Sequence edits to a minibinder against an NYN domain-containing protein

The target, an NYN domain-containing protein, had this sequence: MQSKEQRIGVLVDVQNLYYSARGLYKRRVNFKEVLREAVKGRKLIRAIAYVIKSDIIKEKSFFDALGKIGYEVKSKDLQIFIGGTKKGDWDIGIAMDAIELANKLDTIVIASGDGDFIQLVQHLRMAFGCRVESMSFGKSTSGKLIEEVDEFTDLDKNKKFLIKEQPRREPPKKEQPKREPPKKEPAKK

The starting minibinder had this sequence: MKVDIDDYKEAKKFLEYLLKKFESSKDEGVIDEILKQLKYIVEYSKNKQARVLAFIMLQILIKRRR

Predicted complex (target, then binder):
Amino acid sequence: MQSKEQRIGVLVDVQNLYYSARGLYKRRVNFKEVLREAVKGRKLIRAIAYVIKSDIIKEKSFFDALGKIGYEVKSKDLQIFIGGTKKGDWDIGIAMDAIELANKLDTIVIASGDGDFIQLVQHLRMAFGCRVESMSFGKSTSGKLIEEVDEFTDLDKNKKFLIKEQPRREPPKKEQPKREPPKKEPAKK
Amino acid sequence: MKVDIDDYKEAKKFLEYLLKKFESSKDEGVIDEILKQLKYIVEYSKNKQARVLAFIMLQILIKRRR
């Protein structure tokens, strides 16, 4: 039961989706399509992307791209412990934001497959009366989380949620349309 | 630290403090006290948002305790 008038919040656990896409497909996530699918033409109140800075995900251009899509970006540093163990997650921070926003939203979309969100989903639905939807790669998603949400969008089911591989160049064309000097690199964008 | 756990704004600040303390400590006594404070908020706060947040936080931190 979805209405174009639903007030929705979209909370995206960037690392969860990033590592799932890398592990399953060796591809990057299309966070623009994730947001578009989460919103489905409804009234977007907040879209927040939660990021942990790391050696792999710390470039300013990545954060700027999320902002241009329409996400508010929250970031924190990866914590390094003695012995080289690295830890960091946004689960509690996401829960804090979801609970604080709950009274202002009709639907909360959580883009993560992490089973640590099961209790949050249950409480948002039962204690705050929100519709809760989730989005993640089904192959790496907790089965119990799928059972608890009002709707699950399986990102495995459509390649639009993945960034296409950069096509390999064929032998040079006679004309170089964008390589007089500053050729835009479409695969970079 | 005196905190009105029935006021969500104060309770949230306290919960954020407890989270930072958990993340920066490996002392079992400190961790035990943090979990104790979460359980207290779950049981005694009159504020639904504070109780739910403390409960979610408690469940997550119990699983991640070392």

All structures and effects on binding were computed from predicted complexes, and none was measured.

The first variant was Y8F+K26D+R64K. In the starting binder, Y8 in helix 1 lay against target E100, the loop residue K26 grazed target F81, and R64 in helix 3 formed salt bridges with target D89 and D91. The combination was predicted to enhance affinity and became the current lead. F8 kept the E100 contact, D26 rested on F81 and paired with target K87, and K64 added target D116 to its partners. The backbone of binder F22 and S25 also gained hydrogen bonds to K87. Better charge matching probably helped, although no edit could be credited alone.

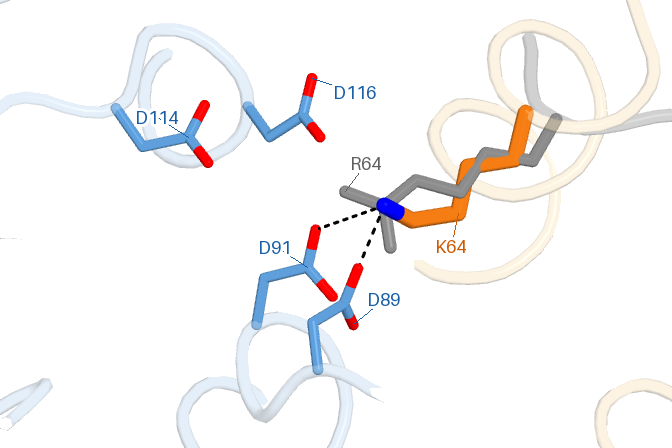
R64K with target D89, D91, D114 and D116, with the old side chain in gray, the new one in orange and target residues in blue. In every panel, a dashed line is a polar contact in that particular model; a bond that most other predictions lack is treated as absent in the text.

F8M+L15Y+L19F altered helix 1, where F8 contacted target E100, L15 lightly touched target M96 and L19 sat against target I92. The variant was expected to weaken binding greatly and was dropped. It could not be placed on the target reliably, leaving no contacts to interpret. Larger rings at 15 and 19 may have crowded the interface or the binder's core.

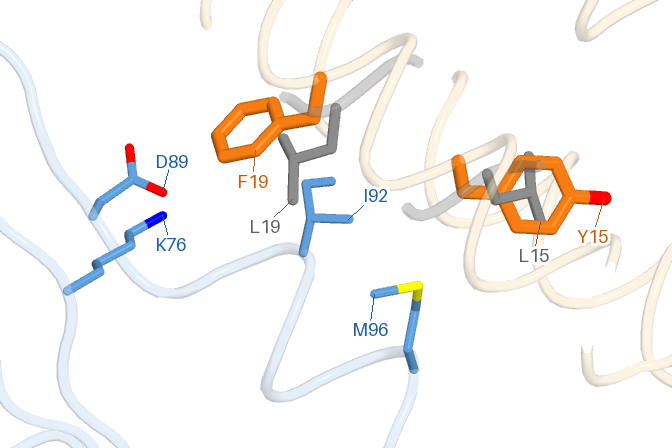
L15Y and L19F with target K76, D89, I92 and M96.

I56V shortened a helix 3 side chain that packed against target Q119, L120 and H123. Bearing this edit, the binder was predicted to bind with about unchanged strength, and the current lead was kept. V56 still reached Q119 and L120 but not H123, suggesting that a smaller branched hydrophobic residue supplied the packing that mattered.

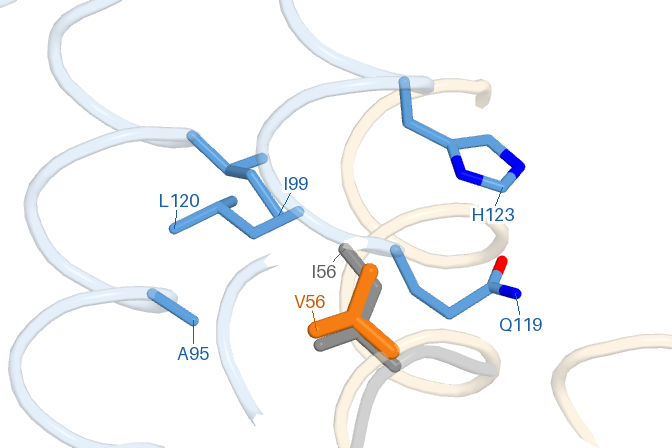
I56V with target A95, I99, Q119, L120 and H123.

F8T replaced the ring lying against target E100 with a small polar side chain. Compared with the current lead, the variant was predicted to bind more weakly and was not retained. T8 made no stable contact with the target, and binder K48 lost its packing against target F128. Position 8 apparently needed more bulk to reach the target and perhaps to steady the binder's orientation.

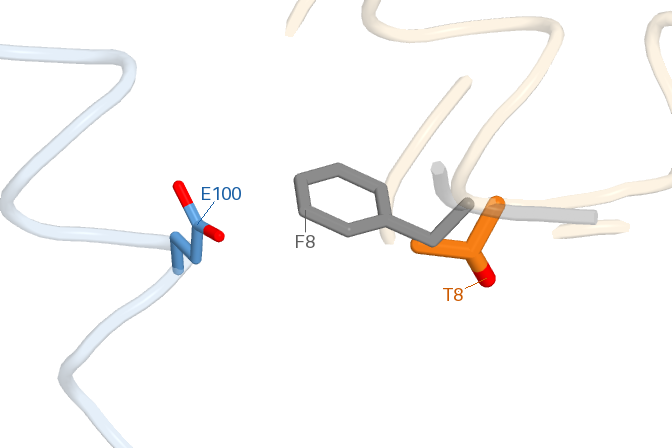
F8T with target E100.

F8P+L19I+S24T changed the helix 1 residues that contacted target E100, packed against target I92 and brushed target F81, respectively. In the modelled complex, these edits sharply reduced affinity, and they were discarded. I19 touched both I92 and target M96, and T24 remained peripheral, but P8 had no lasting target contact. In helix 3, K48 and V52 came away from target F128, and Q49 lost its hydrogen bond to the backbone of target I99. Proline may have distorted helix 1 as well as removing the ring, though its effect was not isolated.

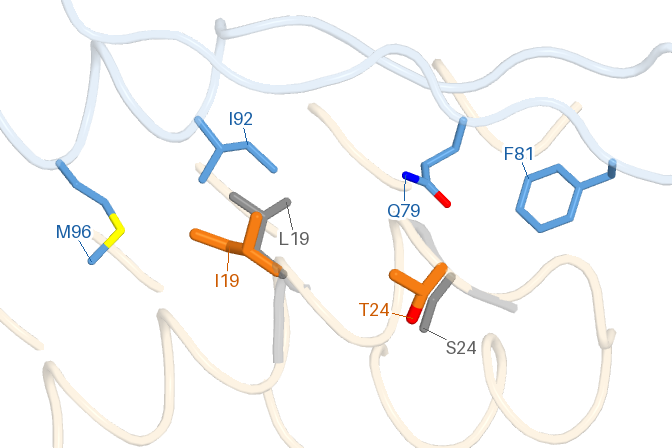
L19I and S24T with target Q79, F81, I92 and M96.

In E23K+Q49G+V52A, the original E23 formed a salt bridge with target K76 while lying near target D89. Q49 hydrogen-bonded to the backbone of target I99 and packed against I99 and F128, and V52 contacted target H123 and F128. The variant was expected to weaken binding substantially, so the current lead stood. K23 touched target F81 but placed a positive charge beside K76, and the binder's backbone hydrogen bonds to target K87 disappeared. G49 lost the hydrogen bond and most of the packing, whereas A52 kept its partners. Charge repulsion and a helix-destabilizing glycine were both plausible causes.

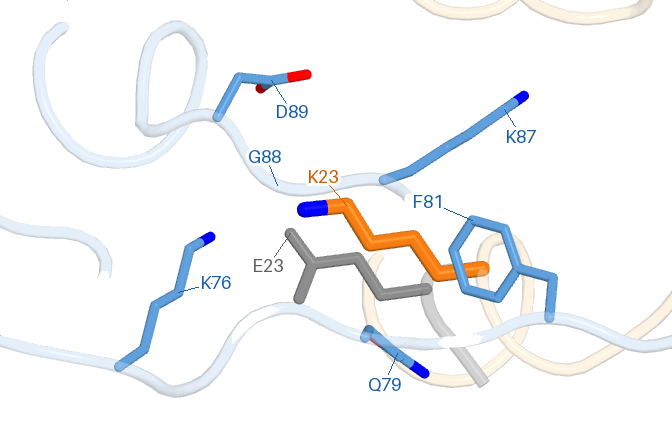
E23K with target K76, Q79, F81, K87, G88 and D89.

K12E+S24N+D26N involved binder K12 and D26, which formed salt bridges with target E100 and K87, respectively, and S24, which only skimmed target F81. With these edits, the binder was predicted to bind far less strongly, and none was carried forward. E12 faced the like charge of E100, while N26 stayed on F81 but held K87 through a neutral hydrogen bond. N24 made only marginal contacts, and binder I56 lost touch with target Q119. The loss of favorable charge pairing offered the likeliest explanation.

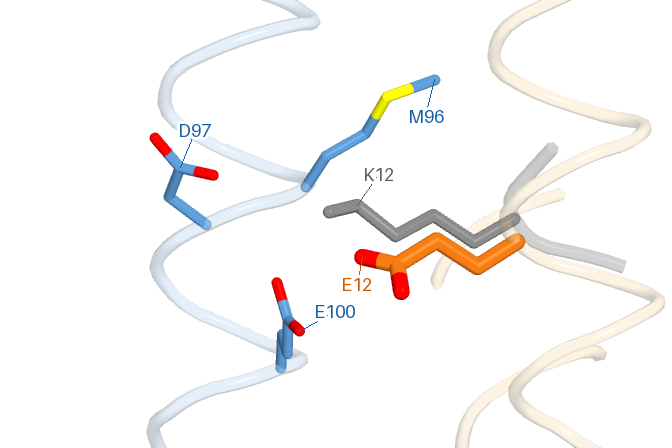
K12E with target M96, D97 and E100.

L53W+I56Y+I60N changed the middle of helix 3. L53 packed against target A95, M96 and I99, I56 against target Q119, L120 and H123, and I60 against target D91 and I92. Relative to the current lead, predicted binding was much weaker, and the variant was set aside. No dependable binding arrangement emerged. Large aromatics and a polar amide may have fitted poorly on a surface previously matched by compact aliphatic side chains.

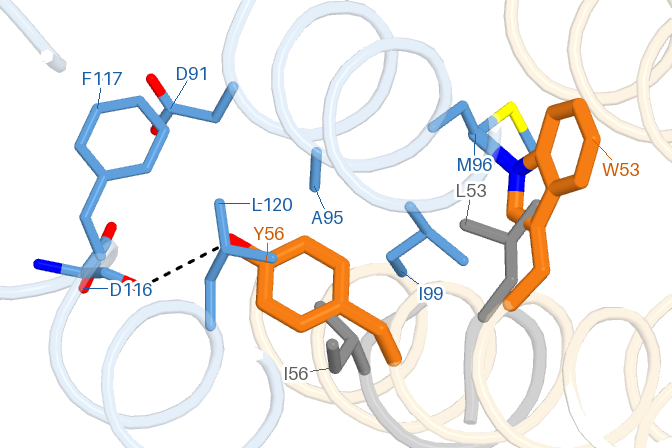
L53W and I56Y with target D91, A95, M96, I99, D116, F117 and L120.

E16T edited a helix 1 residue that rested on target M96. The change was predicted to be roughly affinity-neutral and was not adopted. T16 made only slight contact with M96, which suggested that the glutamate's packing contributed little.

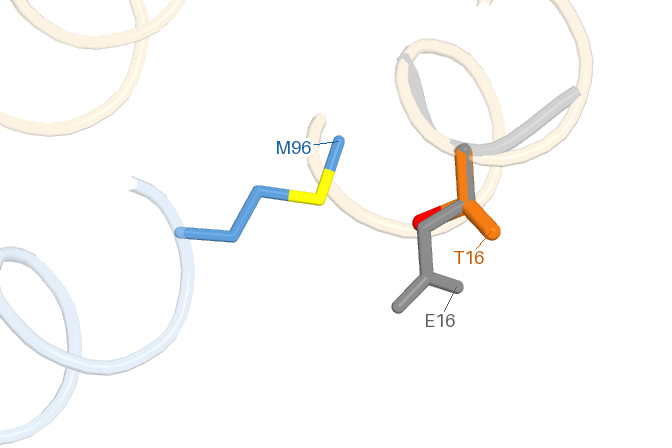
E16T with target M96.

K12R lengthened the basic side chain that lay along target E100 and formed a salt bridge with it. The edit was expected to improve binding, and the variant became the current lead. R12 bridged to both target D97 and E100, packed against target M96 and hydrogen-bonded to its backbone. The broad guanidinium group can donate hydrogen bonds in several directions, and this probably outweighed its proximity to the positive charge of target K74.

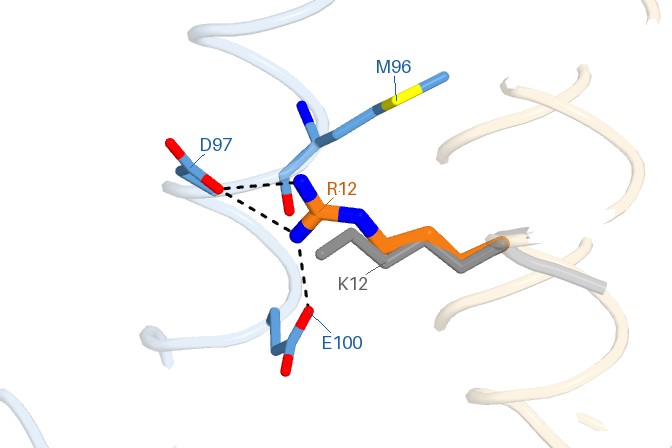
K12R with target M96, D97 and E100.

E23D+L53F+K63M altered binder E23 and K63, which paired with target K76 and D116, respectively, and L53, which sat on target A95, M96 and I99. Bearing these edits, the binder was predicted to bind much less strongly, and the current lead was unchanged. D23 preserved its salt bridge, whereas M63 merely packed against D116. F53 touched M96, I99 and target E100 but not A95. Binder F8 lost its E100 contact, and R12 its hydrogen bond to the M96 backbone. The bulkier ring at 53 may have displaced helix 1, but the edits were not tested separately.

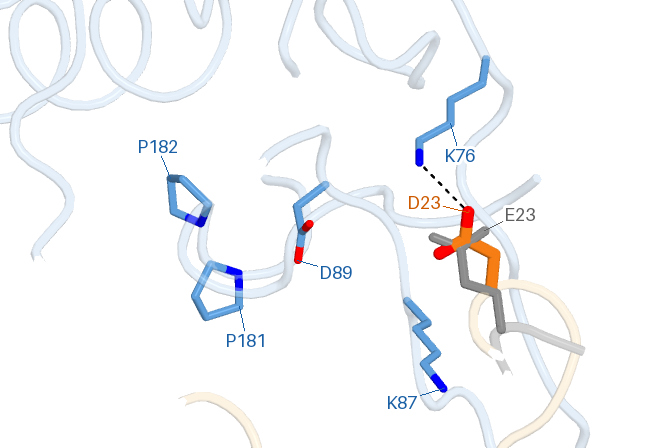
E23D with target K76, K87, D89, P181 and P182.

F55Y added a hydroxyl to the helix 3 ring that lay against target H123. The variant and the current lead were predicted to bind about equally, so F55 stayed. Y55 kept the H123 contact, and binder I60 lost its packing against target D91. The hydroxyl found no evident partner, which could explain the lack of gain.

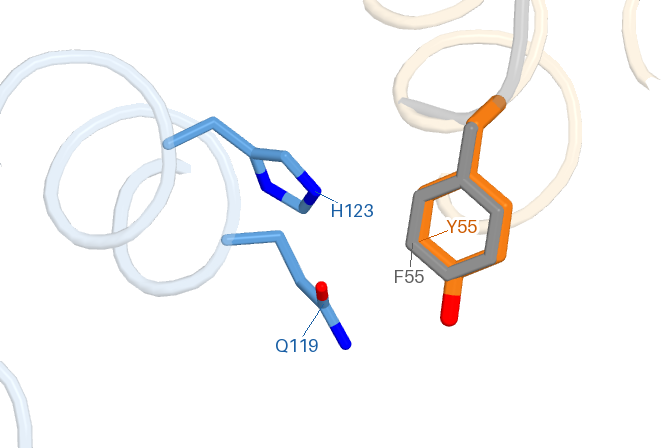
F55Y with target Q119 and H123.

In S24A+V52Q+F55H, the original S24 grazed target Q79 and F81, V52 packed against target H123 and F128, and F55 contacted H123. Together the edits were computed to reduce affinity greatly, and they were dropped. A24 stayed marginal and Q52 gained a hydrogen bond to H123, but H55 made no consistent target contact. Binder K48 lost both its hydrogen bond to the backbone of target A127 and its packing against F128, and L53 left target A95. More polar side chains at 52 and 55 probably seated helix 3 less well despite the new hydrogen bond.

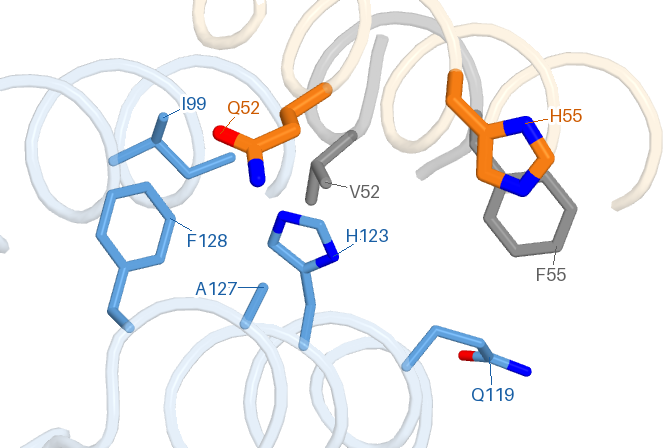
V52Q and F55H with target I99, Q119, H123, A127 and F128.

S25T added a methyl group to a loop residue that lightly touched target F81 and K87. It was expected to leave binding essentially as it was and was not kept. T25 hydrogen-bonded to K87 through its backbone, an interaction that probably depended little on the side chain.

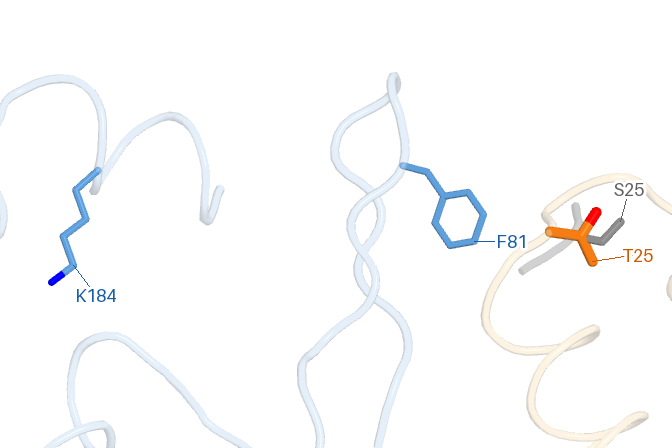
S25T with target F81 and K184.

K63H replaced the helix 3 lysine that formed a salt bridge with target D116. With this edit, the binder's predicted binding strength was about the same, and the current lead was retained. H63 hardly reached D116, and binder I60 lost contact with target D91. The salt bridge therefore seemed dispensable, perhaps because neighboring K64 still engaged this acidic patch.

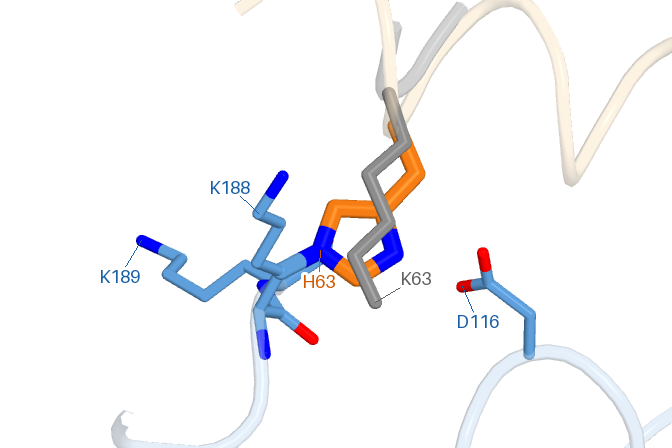
K63H with target D116, K188 and K189.

The best design overall was Y8F+K12R+K26D+R64K, which had a confidently modelled interface and was predicted to bind far better than the starting binder. Its sequence was: MKVDIDDFKEARKFLEYLLKKFESSDDEGVIDEILKQLKYIVEYSKNKQARVLAFIMLQILIKKRR

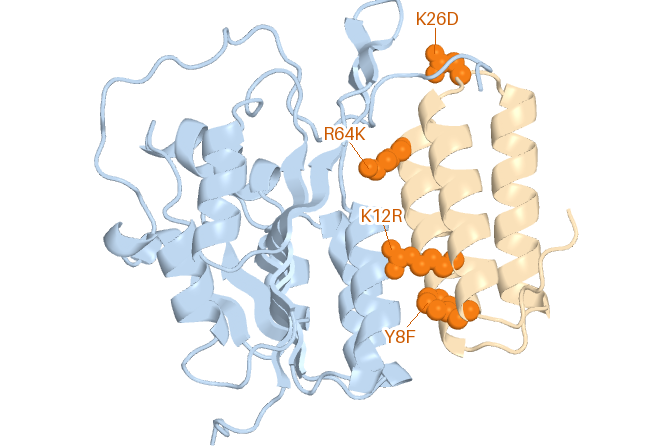
The final complex, with the target in pale blue, the binder in pale orange and side chains that differ from the start as orange spheres.

The predictions favored a hydrophobic center flanked by matched charges. Binder L19, L53, I56, M57, I60 and L61 provided aliphatic packing on the target surface that includes I92, A95, M96, I99 and L120. V52 and a phenylalanine or tyrosine at 55 suited target H123, while K48 and Q49 hydrogen-bonded to the target backbone and lay against target F128. A ring at binder position 8 was preferred near target I99 and E100, and arginine at 12 beside target D97 and E100 gave the only predicted gain traceable to a single edit. The favored design also placed acidic residues at 23 and 26 opposite target K76 and K87, and lysine at 64 opposite target D89 and D91. E16T, S25T, I56V and K63H were tolerated without benefit.

The predictions disfavored threonine at binder position 8. They also argued against proline or glycine within the helices, charge reversal at 12 or 23, added aromatic bulk at 15, 19, 53 or 56, and polar replacements at 52 or 60 or histidine at 55, although this evidence came only from combined edits.